Antibody variants against EthD

The target was the ethyl tert-butyl ether degradation protein EthD, from Actinomycetes.

Its sequence: MADKFIQIVFSNPLDGKDDEFNDWYDNVHIPDLLSIPGMLSAQRYNLKDAQIYHAEGSTAPAHRYAVIYEMEGDVNAILGKIQEGVAAGQITMADCLDMSSWQLSFWTARSSEVNA

The starting antibody Fv, with the heavy and light chains each numbered sequentially: VH: EVQLVESGGGLVQPGGSLRLSCAASGFTFSDHDMNWVRQAPGKGLEWVGEIQGEFFYYTTHYAESVKGRFTISRDDSKNSLYLQMNSLKTEDTAVYYCARIPNFFFELFFNKRSPMPWGQGTTVTVSS VL: DIVMTQTPLSLSVTPGQPASISCKSSQSLRIIKGMDVLNWVLQKPGQSPQRLIYEATNRLSGVPDRFSGSGSGTDFTLKISRVEAEDVGVYYCMQNLLGVTFGQGTKLEIK

This is the structural model for those sequences.
């Protein structure tokens, strides 16, 4: 039985490269990643502005963009295929990506979805 | 100081099996990609395979020459790296080194370029 | 597997003279502009290999400026502007993008 989990990725474009970054992410990167067996879906998010970020003494969020991937199966196999794809040029890394901003993590559900 | 000490080498017949061990000290073992590299007599260095650290979920990669016959594993609680070698061939004869070699994704994520320490090696001889 | 091909396999150099080593990869090592995942390492006699150059052109801390790396994509060069006695050993190009692959090695000797 394959376990389902998610990957959360935070990233930023280089300064002034948001349009190029979003075009690449939407039209190239996500389709390439979804072609890998075990990658089920992807949804991208913009940072929503909030007054709490602007409060005196607050730490502003480090990222303007996020994506959540739904995944299933062996994470080692999926990561290996992603690494192979990057090395082969089949998964393109855009010049507009700030590589130092890149953060990712994997999560399993703790509970069923709870609705109001 | 970083130390890597291999053991388990020896003489084995073609088709046989052997398990190599590497004891590591002087660094946070679970963070790092670990590698086996071999050097046949009179030849250059040949990478055998890697096992990545905990952050990359211990992903493994192997050279084509050993894929399906060799298995790399690690035990982070013992700071130990292992190489299980099955279906050995005479061309597997070499000195086998345990090495800490970062892959590009490790260097990118940790923003870190570091030395590549490795051990003294252990000799594997495969002959009839 | 990414295949790395070095030339020449052996060099004999008079001290103070330049040396040049070429490395070709079977596929592009470029990830993004200005970032080619190619390393140069030196194995001195009786020692572990030590990295000299990372990402094709960048010297690691402590590496003398007489060592320089160049190239991109599939073609790379290591140059030593003035060879010194301490530079003897075997030079390998090495990719660490997908696993690790070494070139055949170039033995540098002083004549």
């Amino acid at each position: 039985m394959a376990d389902k989990f998610i990957q959360i990725v935070f990233s930023n474009p280089l300064d002034g490269k948001d349009d190029e970054f979003n075009d690449w992410y939407d039209n190239v990167h996500i389709p390439d990643l979804l072609s890998i067996p075990g990658m089920l879906s992807a949804q991208r998010y913009n940072l929503k502005d909030a007054q709490i970020y602007h409060a005196e003494g607050s730490t502003a969020p480090a990222h303007r963009y996020a994506v959540i991937y739904e995944m299933e199966g062996d994470v080692n196999a999926i990561l290996g295929k992603i690494q192979e794809g990057v090395a082969a040029g089949q998964i393109t890394m855009a010049d507009c990506l700030d590589m130092s901003s890149w953060q990712l993590s994997f999560w399993t559900a703790r509970s069923s979805e709870v609705n109001a | 100081e970083v130390q890597l000490v291999e053991s388990g080498g020896g003489l084995v017949q073609p088709g046989g099996s052997l398990r190599l061990s590497c004891a590591a000290s002087g660094f946070t073992f679970s963070d790092h990609d670990m590698n086996w590299v071999r050097q046949a007599p009179g030849k250059g260095l040949e990478w055998v395979g890697e096992i990545q650290g905990e952050f990359f979920y211990y992903t493994t990669h192997y050279a084509e020459s050993v894929k399906g016959r060799f298995t790399i594993s690690r035990d982070d609680s013992k700071n130990s790296l292992y190489l299980q070698m099955n279906s050995l061939k005479t061309e597997d004869t070499a000195v086998y080194y345990c090495a800490r070699i970062p892959n590009f994704f490790f260097e990118l994520f940790f923003n870190k370029r570091s030395p590549m320490p490795w051990g003294q090696g252990t000799t594997v001889t495969v002959s009839s | 597997d990414i295949v790395m091909t070095q030339t020449p396999l052996s060099l004999s150099v008079t001290p103070g003279q330049p040396a040049s080593i070429s490395c070709k990869s079977s596929q592009s090592l470029r990830i993004i502009k200005g970032m080619d995942v190619l390393n140069w390492v030196l194995q001195k006699p009786g020692q572990s290999p030590q990295r000299l150059i990372y990402e094709a052109t960048n010297r690691l801390s402590g590496v003398p400026d007489r060592f320089s790396g160049s190239g991109s994509g599939t073609d790379f060069t290591l140059k030593i502007s003035r060879v010194e006695a301490e530079d003897v050993g075997v030079y390998y190009c090495m990719q660490n993008l997908l696993g690790v692959t070494f070139g055949q090695g170039t033995k540098l000797e002083i004549k």

Every structure you will meet here, and every gain, loss or tie, was computed rather than measured.

The first step tried heavy F105T together with light Q27M, and predicted binding dropped sharply. Heavy F105, in CDR-H3, had rested against Q83 and V86 on a target helix, while light Q27, in CDR-L1, had hydrogen-bonded to the backbone of target A87. The variant could not be placed reliably on the target, and the loss could not be assigned to either edit alone. The start remained the working design.

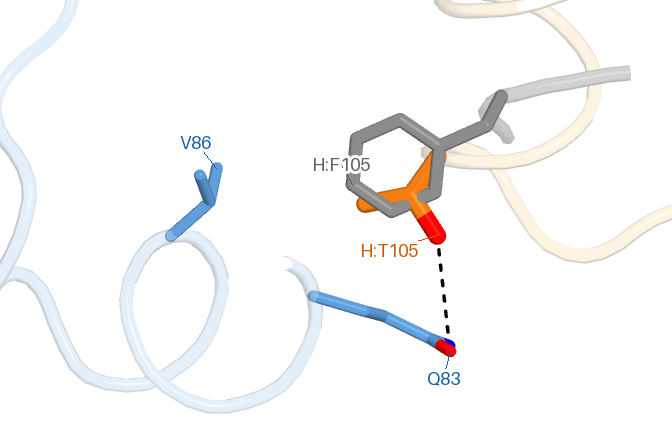
Heavy F105T near target Q83 and V86, with the old side chain in gray, the new one in orange and target residues in blue. These views use one predicted model apiece and draw its polar contacts as dashes; a bond that most other predictions lack is treated as absent in the text.

Next came light L60D, which was predicted to be stronger than the working design. Neither leucine nor aspartate held a steady target contact at this CDR-L2 position, so any effect was presumably indirect. Elsewhere, heavy N103 gained a hydrogen bond to target Q83, heavy F104 settled against target Q83 and V86, and light L98 eased away from target A87. The edit was carried forward.

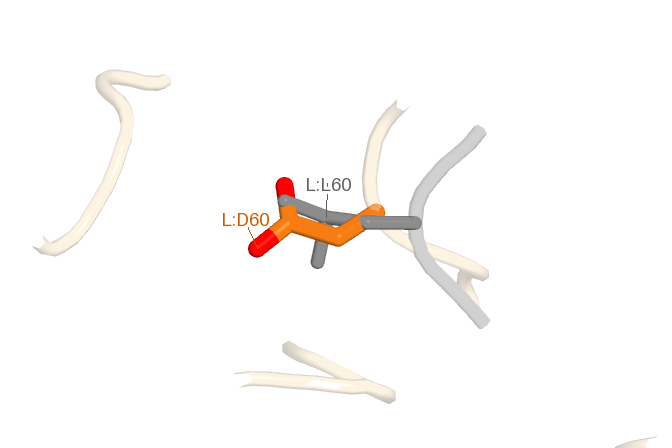
Light L60D, with no target residue close enough to be drawn.

Given light L98W, the antibody was expected to bind about as before. In CDR-L3, the leucine had only grazed target A87, whereas tryptophan spread across E84, A87 and A88. Heavy F110 also met target L104. Notice that covering more surface brought no clear benefit here. The leucine stayed.

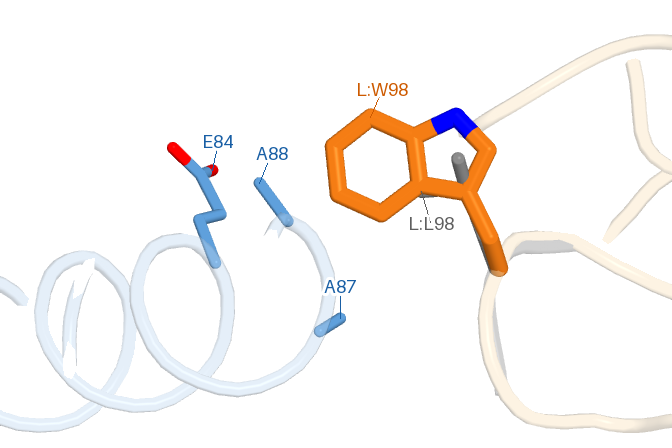
Light L98W beside target E84, A87 and A88.

The fourth step tried heavy F105Y, and modelled binding held steady. In the working design, the phenylalanine lay against target L79, I82 and Q83. Tyrosine met I82, Q83 and V86, a little further along the helix, while light I32 lost touch with target M93. Keeping the aromatic ring probably preserved enough packing on this largely hydrophobic patch. The edit was not kept.

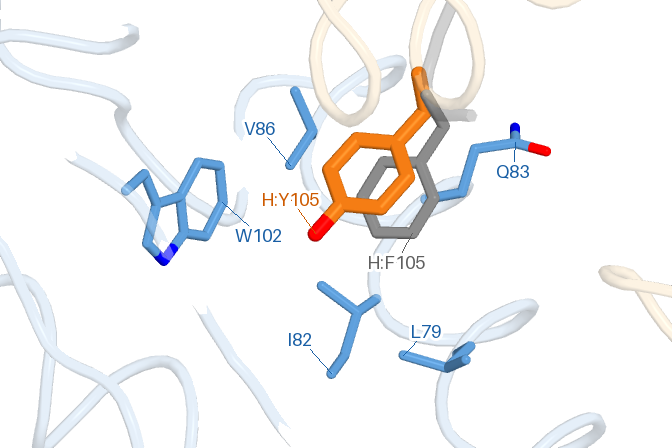
Heavy F105Y with target L79, I82, Q83, V86 and W102.

Heavy F105Q, set against the working design, was predicted to be far weaker. Where the ring had covered target L79, I82 and Q83, there was now no trustworthy bound arrangement to inspect. A polar amide probably made a poor partner for the target's leucine and isoleucine. This also suggested that the polar threonine could have accounted for the loss in the first step. Phenylalanine stayed.

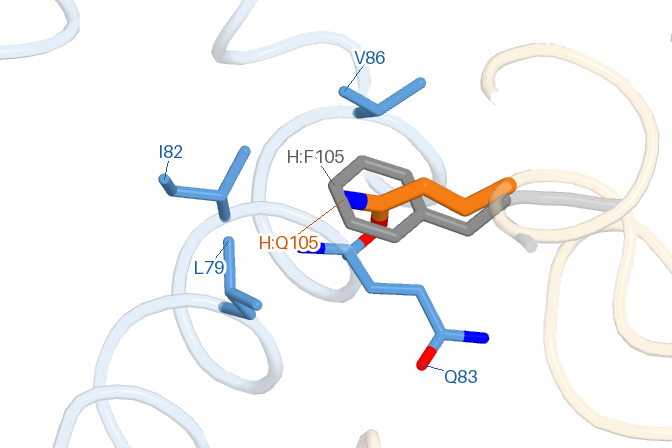
Heavy F105Q with target L79, I82, Q83 and V86.

With heavy N111Q, the prediction was that the antibody would bind much the same. This CDR-H3 asparagine had only brushed M99 and S100 in a target loop. The longer glutamine reached the M99 backbone with a hydrogen bond and leaned on S100. A new hydrogen bond often just replaces one to water, which may explain the tie. The working design was unchanged.

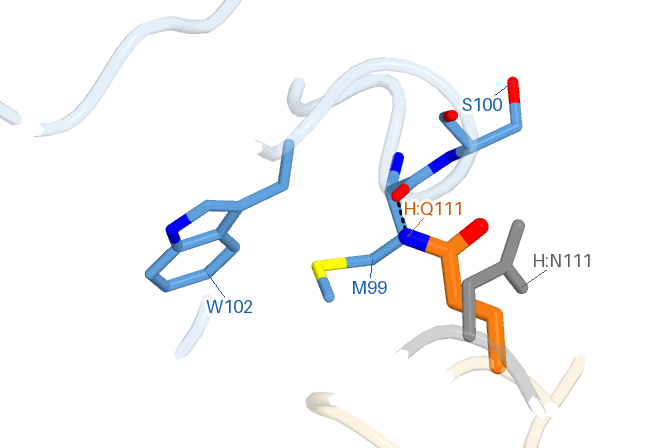
Heavy N111Q near target M99, S100 and W102.

The seventh step tried heavy F104P, and binding fell in the model. This CDR-H3 phenylalanine had covered target Q83, V86 and A87, but proline made no lasting contact. Its neighbour, heavy F105, also came away from target L79 and I82, and light I32 from target M93, although light L98 regained target A87. Both the missing ring and proline's constraint on the backbone could have contributed. The edit was dropped.

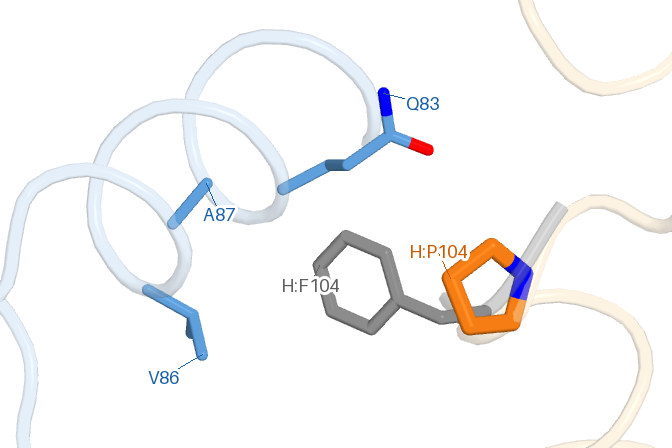
Heavy F104P beside target Q83, V86 and A87.

Heavy F105I and the working design came out equivalent in predicted binding. Isoleucine touched target Q83 and V86 in place of the ring's L79, I82 and Q83, while heavy F109 picked up target I82 and heavy F110 met target L104. Set beside tyrosine and glutamine, this suggested that the position needed hydrophobic bulk, though not necessarily a ring. Phenylalanine was retained.

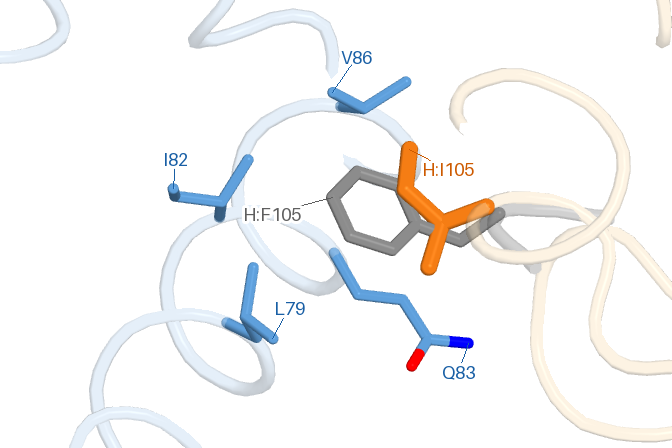
Heavy F105I with target L79, I82, Q83 and V86.

If given heavy F56W and light L98N, the antibody was expected to bind about equally well. In CDR-H2, tryptophan kept the phenylalanine's contacts with target L79 and Q83 and added G80, though heavy F105 lost its hold on L79. The asparagine at light 98 only skimmed target A87, as leucine had. The edits may each have been neutral or may have cancelled out, and neither was kept.

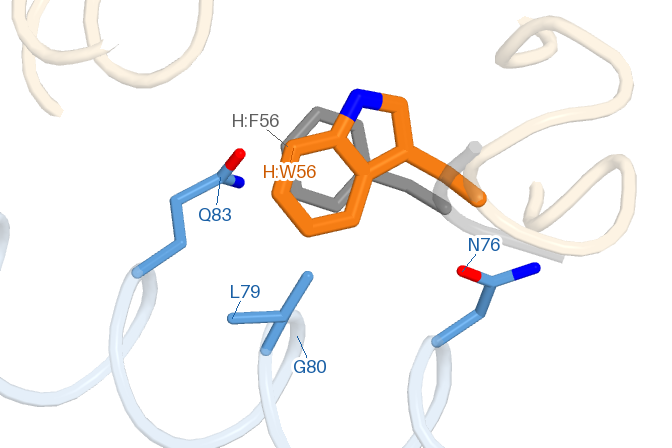
Heavy F56W near target N76, L79, G80 and Q83.

The tenth step tried heavy Q52L, and computed binding stayed level. This CDR-H2 glutamine had been at the very edge of contact with target Q83, and leucine found no stable partner. The hydrogen bond from heavy N103 to target Q83 also disappeared, at no evident net cost. Glutamine remained.

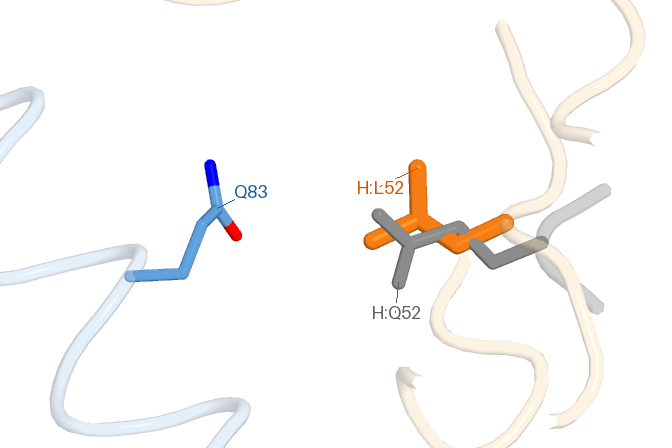
Heavy Q52L near target Q83.

Heavy F104W with heavy F105Q, compared with the working design, was modelled as far weaker. The phenylalanines had together covered target L79, I82, Q83, V86 and A87, and the variant had no dependable placement. Remember that heavy F105Q alone had produced a large loss, so this step said little about tryptophan at heavy 104. Both edits were discarded.

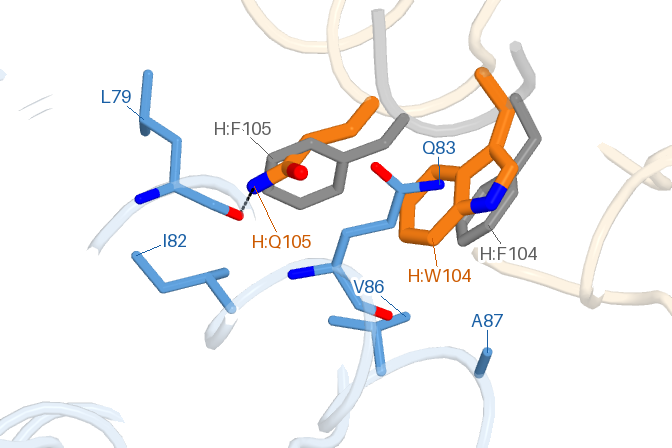
Heavy F104W and F105Q with target L79, I82, Q83, V86 and A87.

Given heavy N103T, the antibody was predicted to bind worse. The CDR-H3 asparagine had hydrogen-bonded to target Q83, while the shorter, branched threonine made no consistent contact. It is tempting to blame the missing bond, but that had also vanished with heavy Q52L, which tied. An effect on the shape of the loop may therefore have mattered too. Asparagine stayed.

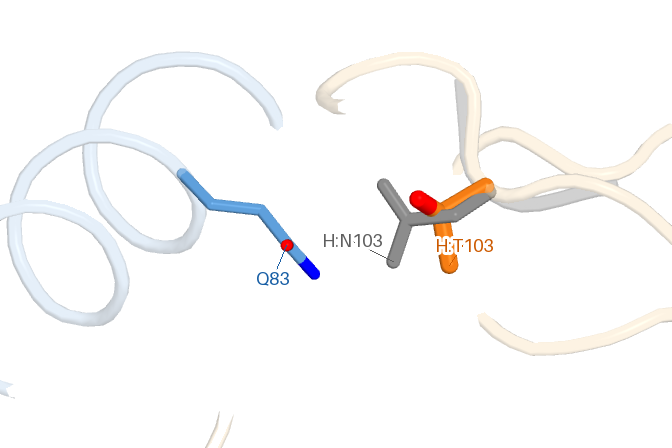
Heavy N103T beside target Q83.

The thirteenth step tried heavy F109L with light L98R, and predicted binding rose sharply. In CDR-H3, the phenylalanine had rested on target W102 and L104, and the smaller leucine kept only L104. At light 98, arginine lay along target A87 and A88, where leucine had hardly reached A87. Heavy L108 gained target M93 and heavy N111 closed onto target M99 and S100, while heavy F105 lost target L79.

Perhaps the smaller side chain let CDR-H3 sit closer to the target loop, while arginine's long stem supplied packing on the helix. Neither edit was tested alone, so the credit belonged to the pair, and both joined light L60D in the working design.

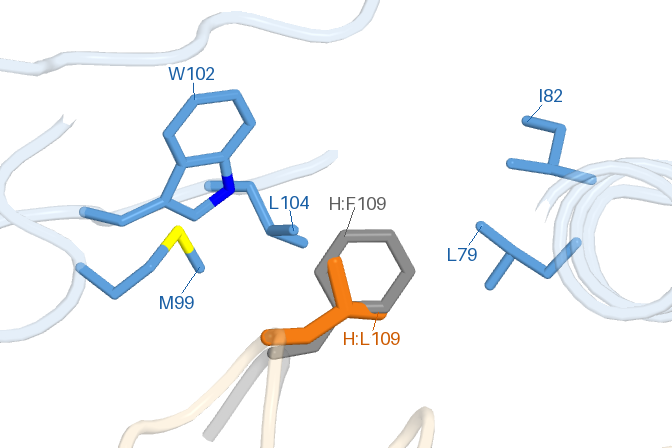
Heavy F109L with target L79, I82, M99, W102 and L104.

Heavy L109F plus light K33H was weaker than this new working design, by prediction. The restored phenylalanine met target M93 and M99 instead of L104, and the recently gained contacts of heavy L108 and N111 disappeared. Heavy F56 added target G80, and heavy Y57 a hydrogen bond to target D74. In CDR-L1, histidine kept lysine's packing and backbone hydrogen bond with target D95. The ring may have crowded its neighbours, but losing lysine's positive charge beside an aspartate could also have hurt. Neither edit was kept.

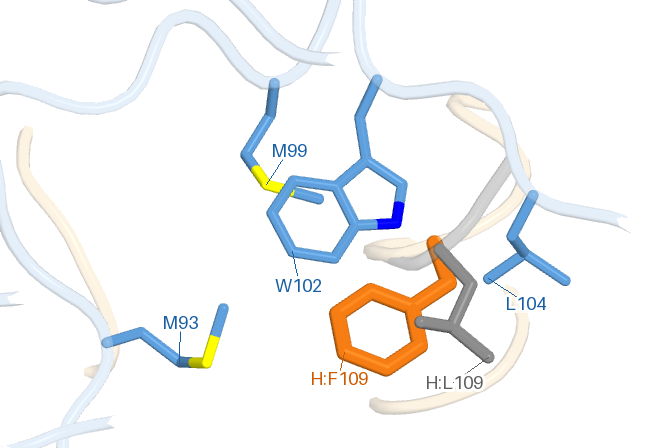
Heavy L109F with target M93, M99, W102 and L104.

With light L97F, the antibody was expected to bind less well. This CDR-L3 leucine had sat on target A87, and phenylalanine reached V86 as well. Heavy Y57 again bonded to target D74, but heavy L108 lost target M93 and heavy N111 lost target M99. As in the previous step, the decline came with looser contact between CDR-H3 and the target's methionines, possibly because the larger ring shifted the fit. Leucine was retained.

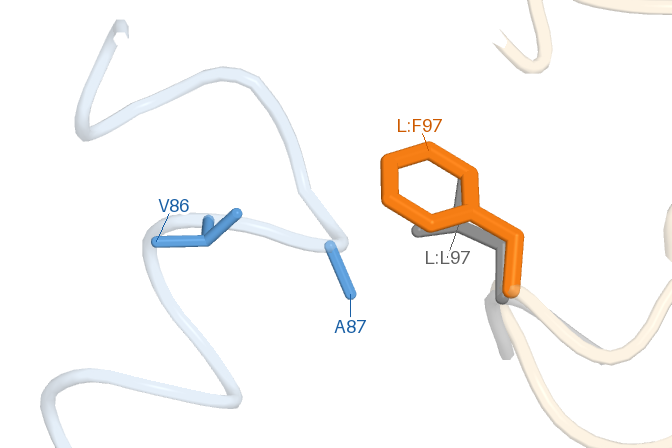
Light L97F beside target V86 and A87.

The sixteenth step tried light R30Y, and modelled binding rose. In CDR-L1, arginine's salt bridge with target D95 gave way to a hydrogen bond from tyrosine. Heavy F105 regained target L79, while heavy N111 lost target S100 and light I31 lost target M93. Salt bridges can be worth little once the cost of shedding water is paid, so a neutral partner may have served better, though the contacts did not settle the reason. The edit was carried forward.

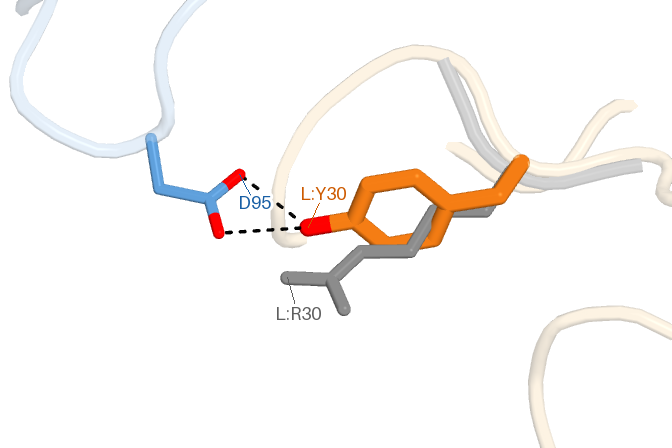
Light R30Y beside target D95.

The best design of the series thus carried heavy F109L and light R30Y, L60D and L98R. It was predicted to bind far better than the start, and its interface was modelled with confidence.

Its sequence: VH: EVQLVESGGGLVQPGGSLRLSCAASGFTFSDHDMNWVRQAPGKGLEWVGEIQGEFFYYTTHYAESVKGRFTISRDDSKNSLYLQMNSLKTEDTAVYYCARIPNFFFELLFNKRSPMPWGQGTTVTVSS VL: DIVMTQTPLSLSVTPGQPASISCKSSQSLYIIKGMDVLNWVLQKPGQSPQRLIYEATNRDSGVPDRFSGSGSGTDFTLKISRVEAEDVGVYYCMQNLRGVTFGQGTKLEIK

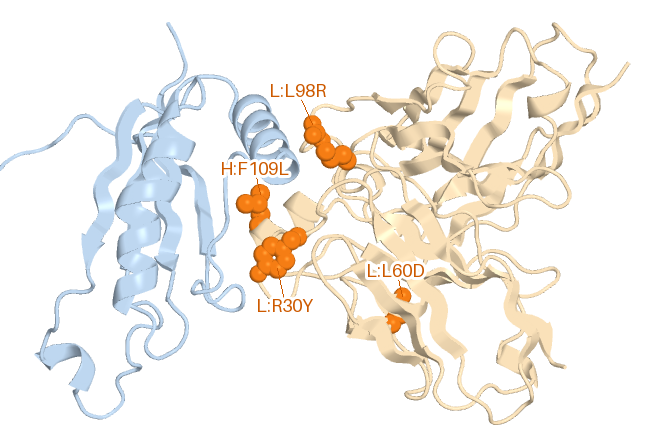
The whole final complex, with the target in pale blue, the antibody in pale orange and the side chains that differ from the start as orange spheres.

So what did this target want from a binder? Along the target helix, the predictions favored hydrophobic cover: phenylalanine at heavy 104 over Q83, V86 and A87, and phenylalanine, tyrosine or isoleucine at heavy 105 beside it. They preferred asparagine to threonine at heavy 103, facing target Q83. Heavy F55, F56 and Y57 covered one end of the helix, and light L97 and R98 the other.

Along the target loop from M93 to W102, the favored design used heavy L108 and L109 for packing and for backbone hydrogen bonds to W102, heavy N111 against M99, and light I32 as a broad hydrophobic contact. Light Y30 and K33 met target D95. Leucine at heavy 109 and arginine at light 98 were supported as a pair, and aspartate at light 60 was favored without any steady target contact.

The predictions argued against glutamine, and probably threonine, at heavy 105, against proline at heavy 104 and phenylalanine at light 97, and against pairing phenylalanine at heavy 109 with histidine at light 33. Extra contact at the edited residue often brought no predicted gain, so each edit was best judged by the whole interface.